Mutating a helical minibinder against a NifU family protein

The starting design is a 68-residue minibinder that lays two helices across a mostly helical face of its target, a NifU family protein from Bacteroidota. Nothing here has been measured: every structure and every outcome is a prediction.

Target sequence: MNMSEIPYTIYAEGTPNPASLKFVANKLILVSGASAEYDSVQSAKDAPIALALFQFPFVKRILINSNYITVLKSDSVSWDEVMSEVRIFITNYLNDGKEIVNKLPQQEVAKDNNFKETVKVNTQHAPPSNEVETKIIEILEQYIRPAVEQDGGMITFKQLQDGIVTVQMRGSCSGCPSSTQTLKAGIEGLLKRLMPDAIKEVVSEAM

Starting design: NKKKEMKKDFMKDFDEMREKEIRETVEEMRKEGKYSEKEIMAVKRRMEAIKRWLLRFMNRVWARIINN

Here is the predicted structure of the unmutated complex.
Amino acid sequence: MNMSEIPYTIYAEGTPNPASLKFVANKLILVSGASAEYDSVQSAKDAPIALALFQFPFVKRILINSNYITVLKSDSVSWDEVMSEVRIFITNYLNDGKEIVNKLPQQEVAKDNNFKETVKVNTQHAPPSNEVETKIIEILEQYIRPAVEQDGGMITFKQLQDGIVTVQMRGSCSGCPSSTQTLKAGIEGLLKRLMPDAIKEVVSEAM
Amino acid sequence: NKKKEMKKDFMKDFDEMREKEIRETVEEMRKEGKYSEKEIMAVKRRMEAIKRWLLRFMNRVWARIINN
């Protein structure tokens, strides 16, 4: 039997952020390596599944990754109250064959001095400009990102300047400042041990 | 062996630093006198849960490093 003919099944997994749940599919929702995050109806204009999910009044943020969707809820409801309805909604949406994401968010560079257009940033790392940045990206891709994705989040390299690594954390990692700060400290400690002469600090860029 | 020794040192330092942060937060909340014991213990429990999660997270990261 062709894997594409098997219906979607969705199960929910807890995350370290109690306001978020990870809804895991048995097959890809986006192409492997693709990810998108939405924080409003306006940002979700090119993602019909995200538009549909925002019809739930408690949905604040949505991360769509290869085989899962992480949903961040408001404090107005508990997951015990709504988890089954959201899981069933996602299951039916995907099995109805409706469009998921028509266009992935892209970082928009300034086109001229008078124009700026802000688009939700893809999960792509900023291009490395030297061997140190290349090594940081390799460490992130090989060791850190898989563990972050397992917890329903995403991490992206942004820049290295004067020994300071800037990363962006999304999904389950972005909803609780205490969790974000502690994760940043863990990543910082790790990079300092793997690259002691190059790394002084890791900071998180808010989006 | 080098990677396993580095993990052992990292995990010890990480655990000790997180425990220190928890103790200092609880002590500061008690010194301020604005919080009930219930509120202080709720904050402590939340910080402990975050610490346990991060220890599990870092163990998964180190497993990938050691096995590579």

The binder's second helix supplies most of the interface. Its Leu54, Phe57, Met58, Val61 and Ile65 cover a largely nonpolar surface that includes target Tyr143, Ala147, Leu183, Gly186 and Leu190, while its Trp53 and Arg60 make polar contacts with target Asp151. From the first helix, binder Met6, Phe10 and Asp13 gather around target Arg193. All mutations are in the binder, and each design is built on and compared with the reference, meaning the best design so far.

The first design carries R64L, replacing an arginine that lies against target Tyr143 and Pro146. Predicted binding is essentially unchanged. Leucine touches the same two rings, which suggests that the arginine contributes through its hydrocarbon stem more than its charge. The starting design remains the reference.

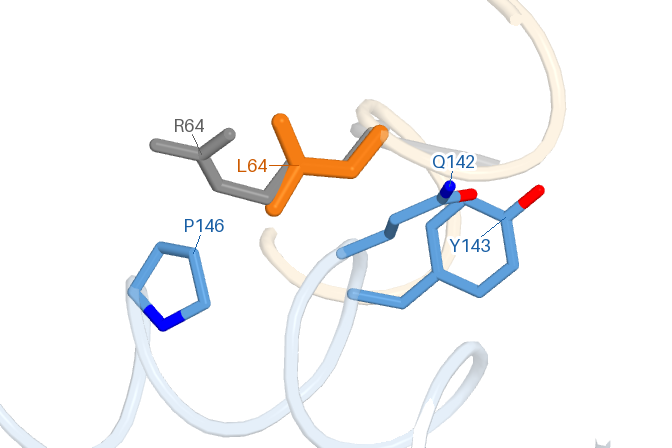
R64L beside target Gln142, Tyr143 and Pro146, with the old side chain in gray, the new one in orange and target residues in blue. The close-ups each come from a single predicted structure, whose polar contacts are dashed; the text counts only contacts that most of the models share.

The next design combines W53R and V61I. The tryptophan rests on target Pro16 and Ser179 and hydrogen bonds to Asp151, while the valine meets target Tyr143 and Ile144. This is a far poorer predicted binder. Arg53 keeps target Pro16 and bonds to the backbone of Thr15, but loses Ser179 and Asp151; Ile61 adds target Ala147. Elsewhere, binder Met17 and Arg18 gain contacts, while Met58 and Arg60 give some up. Losing the broad indole ring is a plausible cause, though the two mutations cannot be separated here.

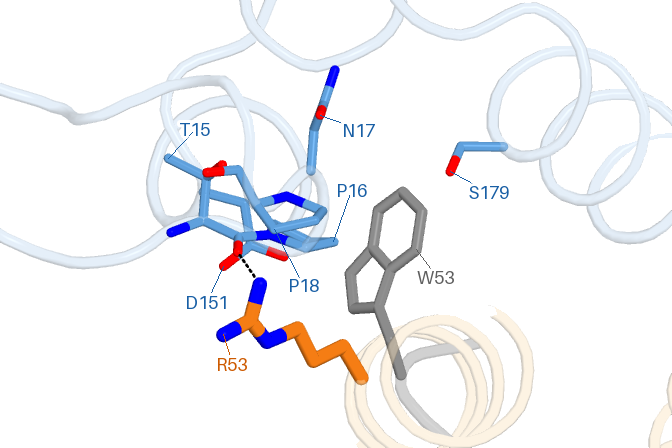
W53R among target Thr15, Pro16, Asp151 and Ser179.

R60K and N68L also come together. Binder Arg60 forms a salt bridge with target Asp151, lies along Gln150, and hydrogen bonds to both Gln150 and the Ala147 backbone. Binder Asn68, at the chain's end, touches target Tyr143. The pair makes a poorer predicted binder. Leu68 stays on the tyrosine, and binder Arg64 gains a bond to the backbone of target Gln142. Lys60 keeps the salt bridge but neither hydrogen bond, perhaps because one amino group cannot span as many partners as a guanidinium.

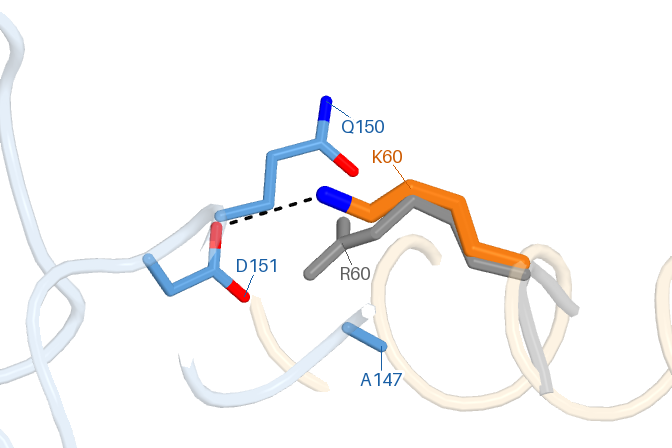
R60K with target Ala147, Gln150 and Asp151.

F57W enlarges a ring seated among target Ala147, Val148 and Leu183, in the middle of the interface. The result is a much poorer predicted binder. Of those partners, tryptophan retains only Leu183, and neighboring binder Met58 comes off target Leu190. The likely explanation is a recess that accommodates a phenyl ring but cannot seat an indole.

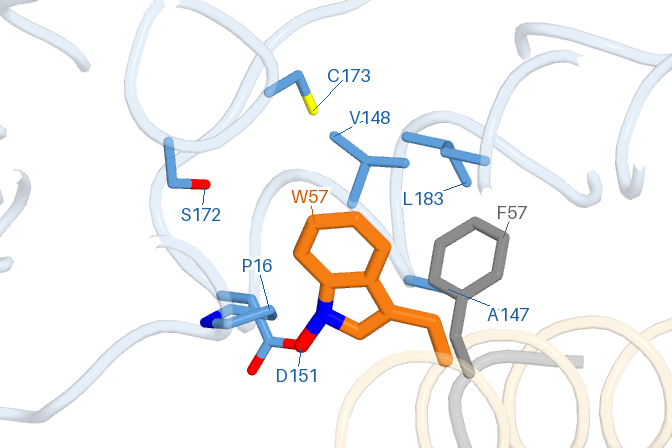
F57W surrounded by target residues including Ala147, Val148 and Leu183.

R60Y puts an aromatic side chain in place of the arginine that links target Ala147, Gln150 and Asp151. As a predicted binder, this design falls far below the reference. Tyrosine simply leans on Ala147, with the salt bridge and hydrogen bonds gone. New contacts from other binder residues to target Ser179 and Thr182 apparently cannot make up for that polar network.

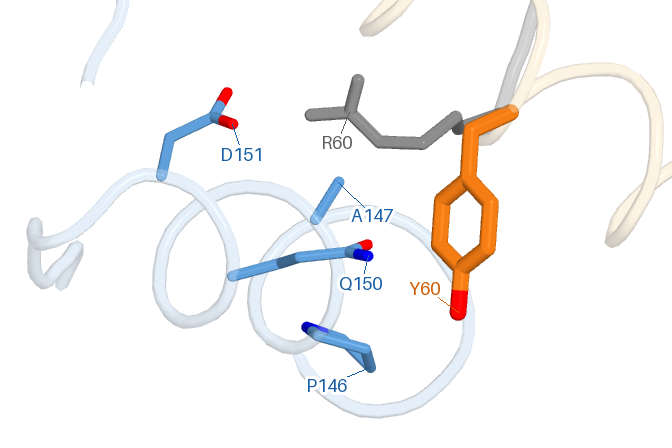
R60Y near target Pro146, Ala147, Gln150 and Asp151.

N68L now appears alone, changing the terminal asparagine beside target Tyr143. The design is neither a better nor a poorer predicted binder, and the reference stands. Leucine keeps the tyrosine contact, and binder Arg64 again bonds to the target Gln142 backbone. Since this mutation is neutral by itself, the earlier loss with R60K and N68L points to the lysine.

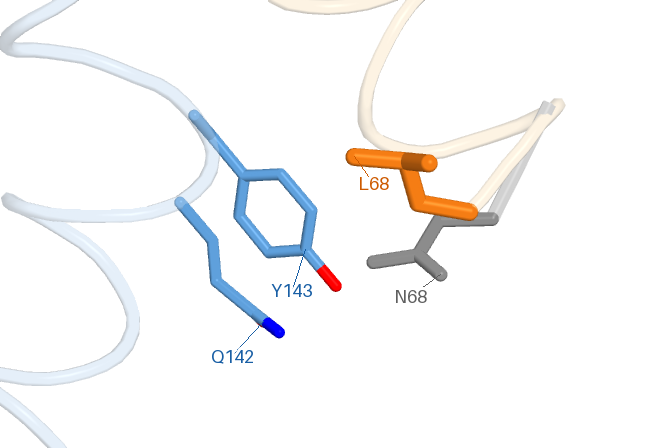
N68L next to target Gln142 and Tyr143.

M58F replaces a flexible methionine lying over target Gly186 and Leu190. This design is a better predicted binder and becomes the reference, so Phe58 is carried forward. The ring still covers Gly186 but exchanges Leu190 for Leu183 and Ile187. The first helix also engages more, with binder Phe14 and Arg18 reaching target Thr182 and binder Met17 reaching target Ala185. Glycine leaves a shallow hollow on a helix surface, and a flat, rigid ring probably fills it more fully than methionine does.

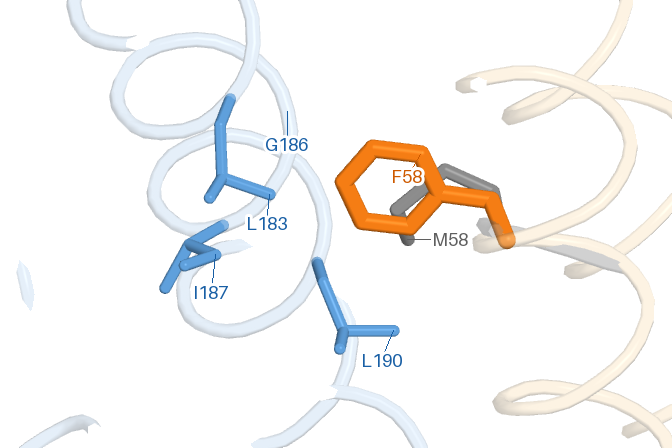
M58F against target Leu183, Gly186, Ile187 and Leu190.

On that background, F14M changes the first-helix ring that touches target Thr182 and Gly186. It gives a comparable predicted binder and is not kept. Methionine only grazes Gly186, and the contacts of binder Met17 with target Ala185 and binder Ile50 with target Ser179 disappear. That these losses cost so little suggests they are peripheral to the interface.

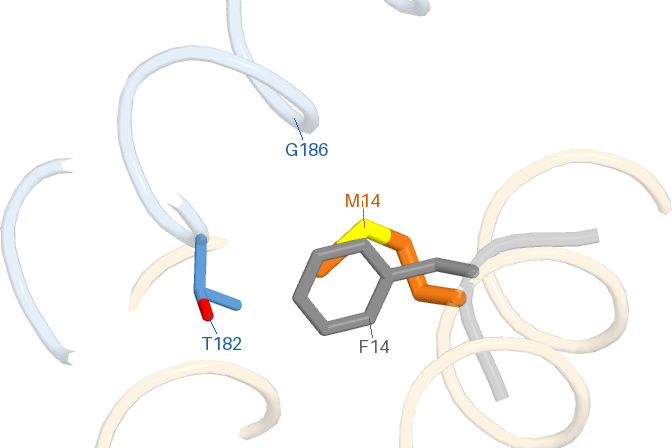
F14M with target Thr182 and Gly186.

One helical turn along, M17F alters the methionine resting on target Ala185. Predicted binding stays about level, and the reference keeps its methionine. Phenylalanine meets the same alanine and finds no further partner, so the extra bulk seems to have nothing to fill.

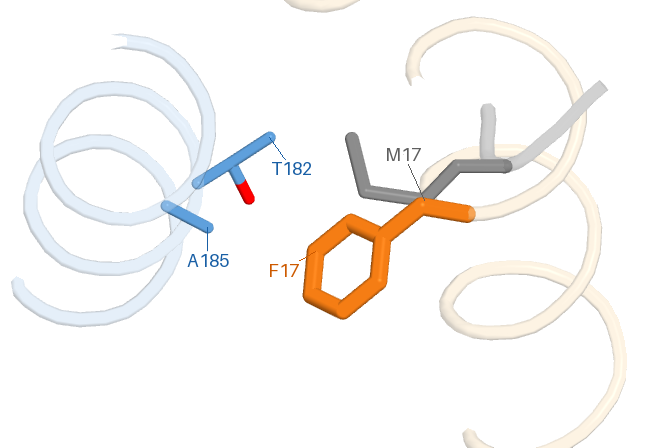
M17F beside target Thr182 and Ala185.

V61A trims the valine that, in the current reference, sits against target Tyr143. A poorer predicted binder results. Alanine hardly reaches the tyrosine, and although binder Asn68 gains a hydrogen bond to target Gln142, this does not appear to compensate. Alanine generally favors helices, so the cost more likely comes from lost nonpolar contact than from the fold.

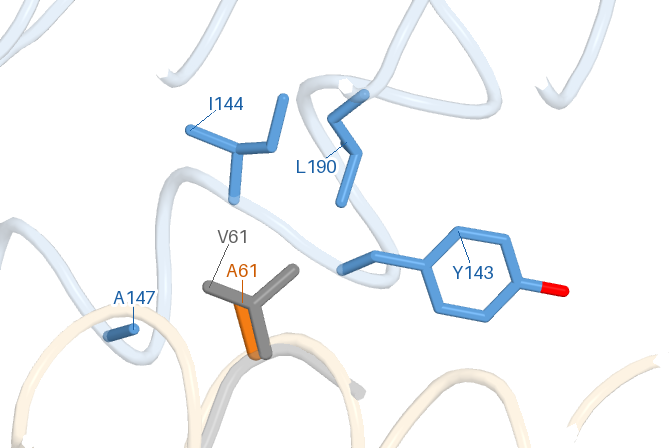
V61A among target Tyr143, Ile144, Ala147 and Leu190.

D13E and F58Y are made together. Binder Asp13 pairs with target Arg193, and binder Phe58 covers target Leu183, Gly186 and Ile187. Compared with the reference, this is a poorer predicted binder. Glu13 preserves the salt bridge. Tyr58 hydrogen bonds to the backbone of Leu183 and Ile187 but loses the nonpolar contact with Ile187, while binder Met17 leaves target Ala185 and binder Arg18 loses its bond to target Thr182. Burying a hydroxyl against an already hydrogen-bonded helix may cost more than it returns, although the glutamate could share the blame.

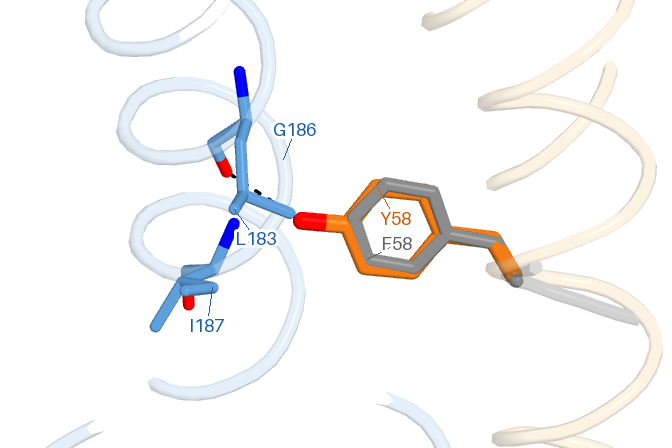
F58Y over target Leu183, Gly186 and Ile187.

R64L returns, now alongside Phe58, with the arginine still lying on target Tyr143 and Pro146. The design is about as good a predicted binder as the reference, which stays in place. Leucine holds both contacts, as before. The links from binder Met17 to target Ala185 and from binder Arg18 to target Thr182 drop out here too, so their loss alone probably does not explain the preceding result.

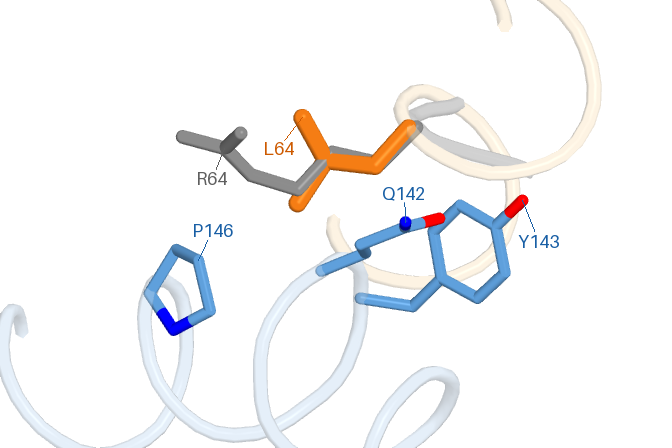
R64L with target Gln142, Tyr143 and Pro146.

Another design pairs R60M with W62K, replacing the arginine that engages target Ala147, Gln150 and Asp151 and the tryptophan that covers target Leu190. It is a far poorer predicted binder. Its placement on the target is too uncertain for new contacts to be read. Chemically, one mutation removes the charge facing an aspartate and the other puts a charge beside a leucine, so either or both could be responsible.

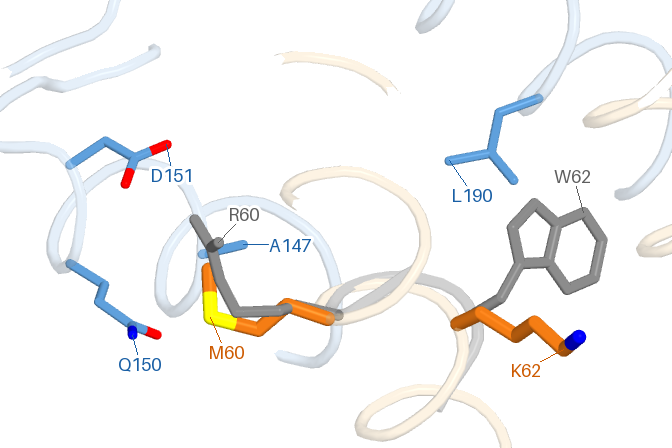
R60M and W62K laid onto the reference's pose, with target Ala147, Gln150, Asp151 and Leu190.

M47R and L54F both fall in the second helix. Binder Met47 has no consistent contact with the target, whereas binder Leu54 sits on target Thr182 and Leu183. Together they give a better predicted binder, and both pass into the new reference. Phe54 keeps the leucine's partners and extends to target Pro16 and Ser179, while binder Ile50 shifts from target Ser179 to Thr182. Arg47 merely brushes target Ser178. The contacts suggest that the ring helps by bridging a target helix and loop, but neither mutation is tested alone, so the gain belongs to the pair.

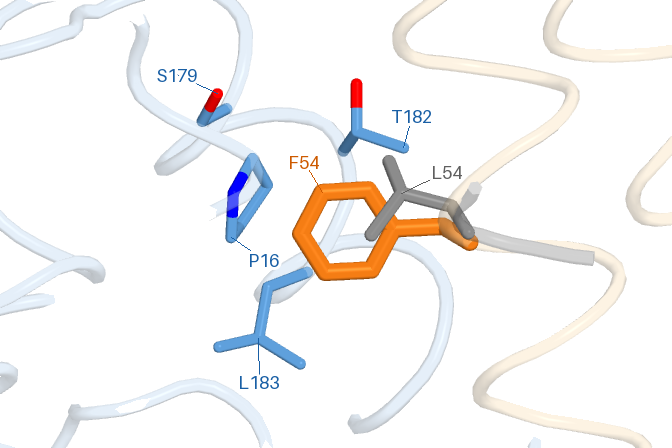
L54F among target Pro16, Ser179, Thr182 and Leu183.

N68D places an acidic side chain at the terminal position that touches target Tyr143. As a predicted binder it is on a par with the reference, and the mutation is not adopted. Aspartate adds a hydrogen bond to the tyrosine, and binder Arg46 picks up target Pro18. A bond at a presumably exposed chain end competes with water, which may be why it adds so little.

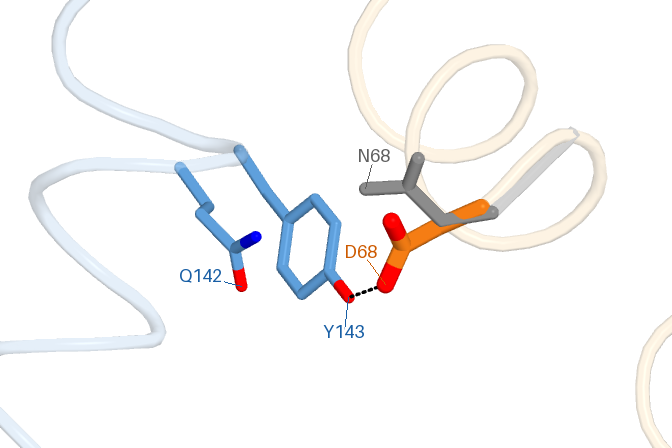
N68D beside target Gln142 and Tyr143.

The best design overall therefore carries M47R, L54F and M58F. It is a far better predicted binder than the starting design, and its interface is modelled with confidence.

Final design: NKKKEMKKDFMKDFDEMREKEIRETVEEMRKEGKYSEKEIMAVKRRREAIKRWFLRFFNRVWARIINN

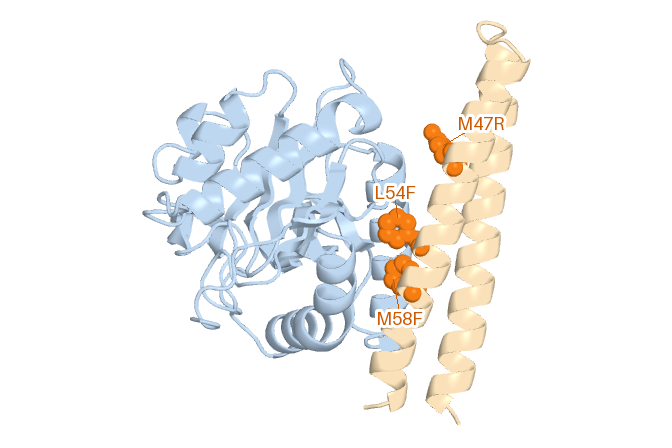
The whole final complex, with the target in pale blue, the binder in pale orange and the side chains of M47R, L54F and M58F as orange spheres.

For this target, the predictions favor a core of phenylalanines at binder positions 54, 57 and 58, gathered around target Leu183 and reaching out to target Pro16, Val148 and Gly186. Phe58 is supported on its own, and Phe54 in company with Arg47. More bulk or polarity in this core is disfavored, judging by tryptophan at 57 and, less certainly, tyrosine at 58. Position 61 appears to need more than alanine to meet target Tyr143, and valine serves.

Beside the core, the predictions favor arginine at binder position 60, where it offers target Asp151 a charge and Gln150 a hydrogen bond; every design that replaces it fares worse, even with lysine. Binder Trp53 and Trp62 are best retained over charged replacements, though that evidence comes only from paired mutations. Binder positions 14, 17, 64 and 68 tolerate the substitutions tried without gaining from them. Predicted binding is best served by fitting nonpolar rings closely to the central surface while leaving the polar contacts to target Asp151 intact.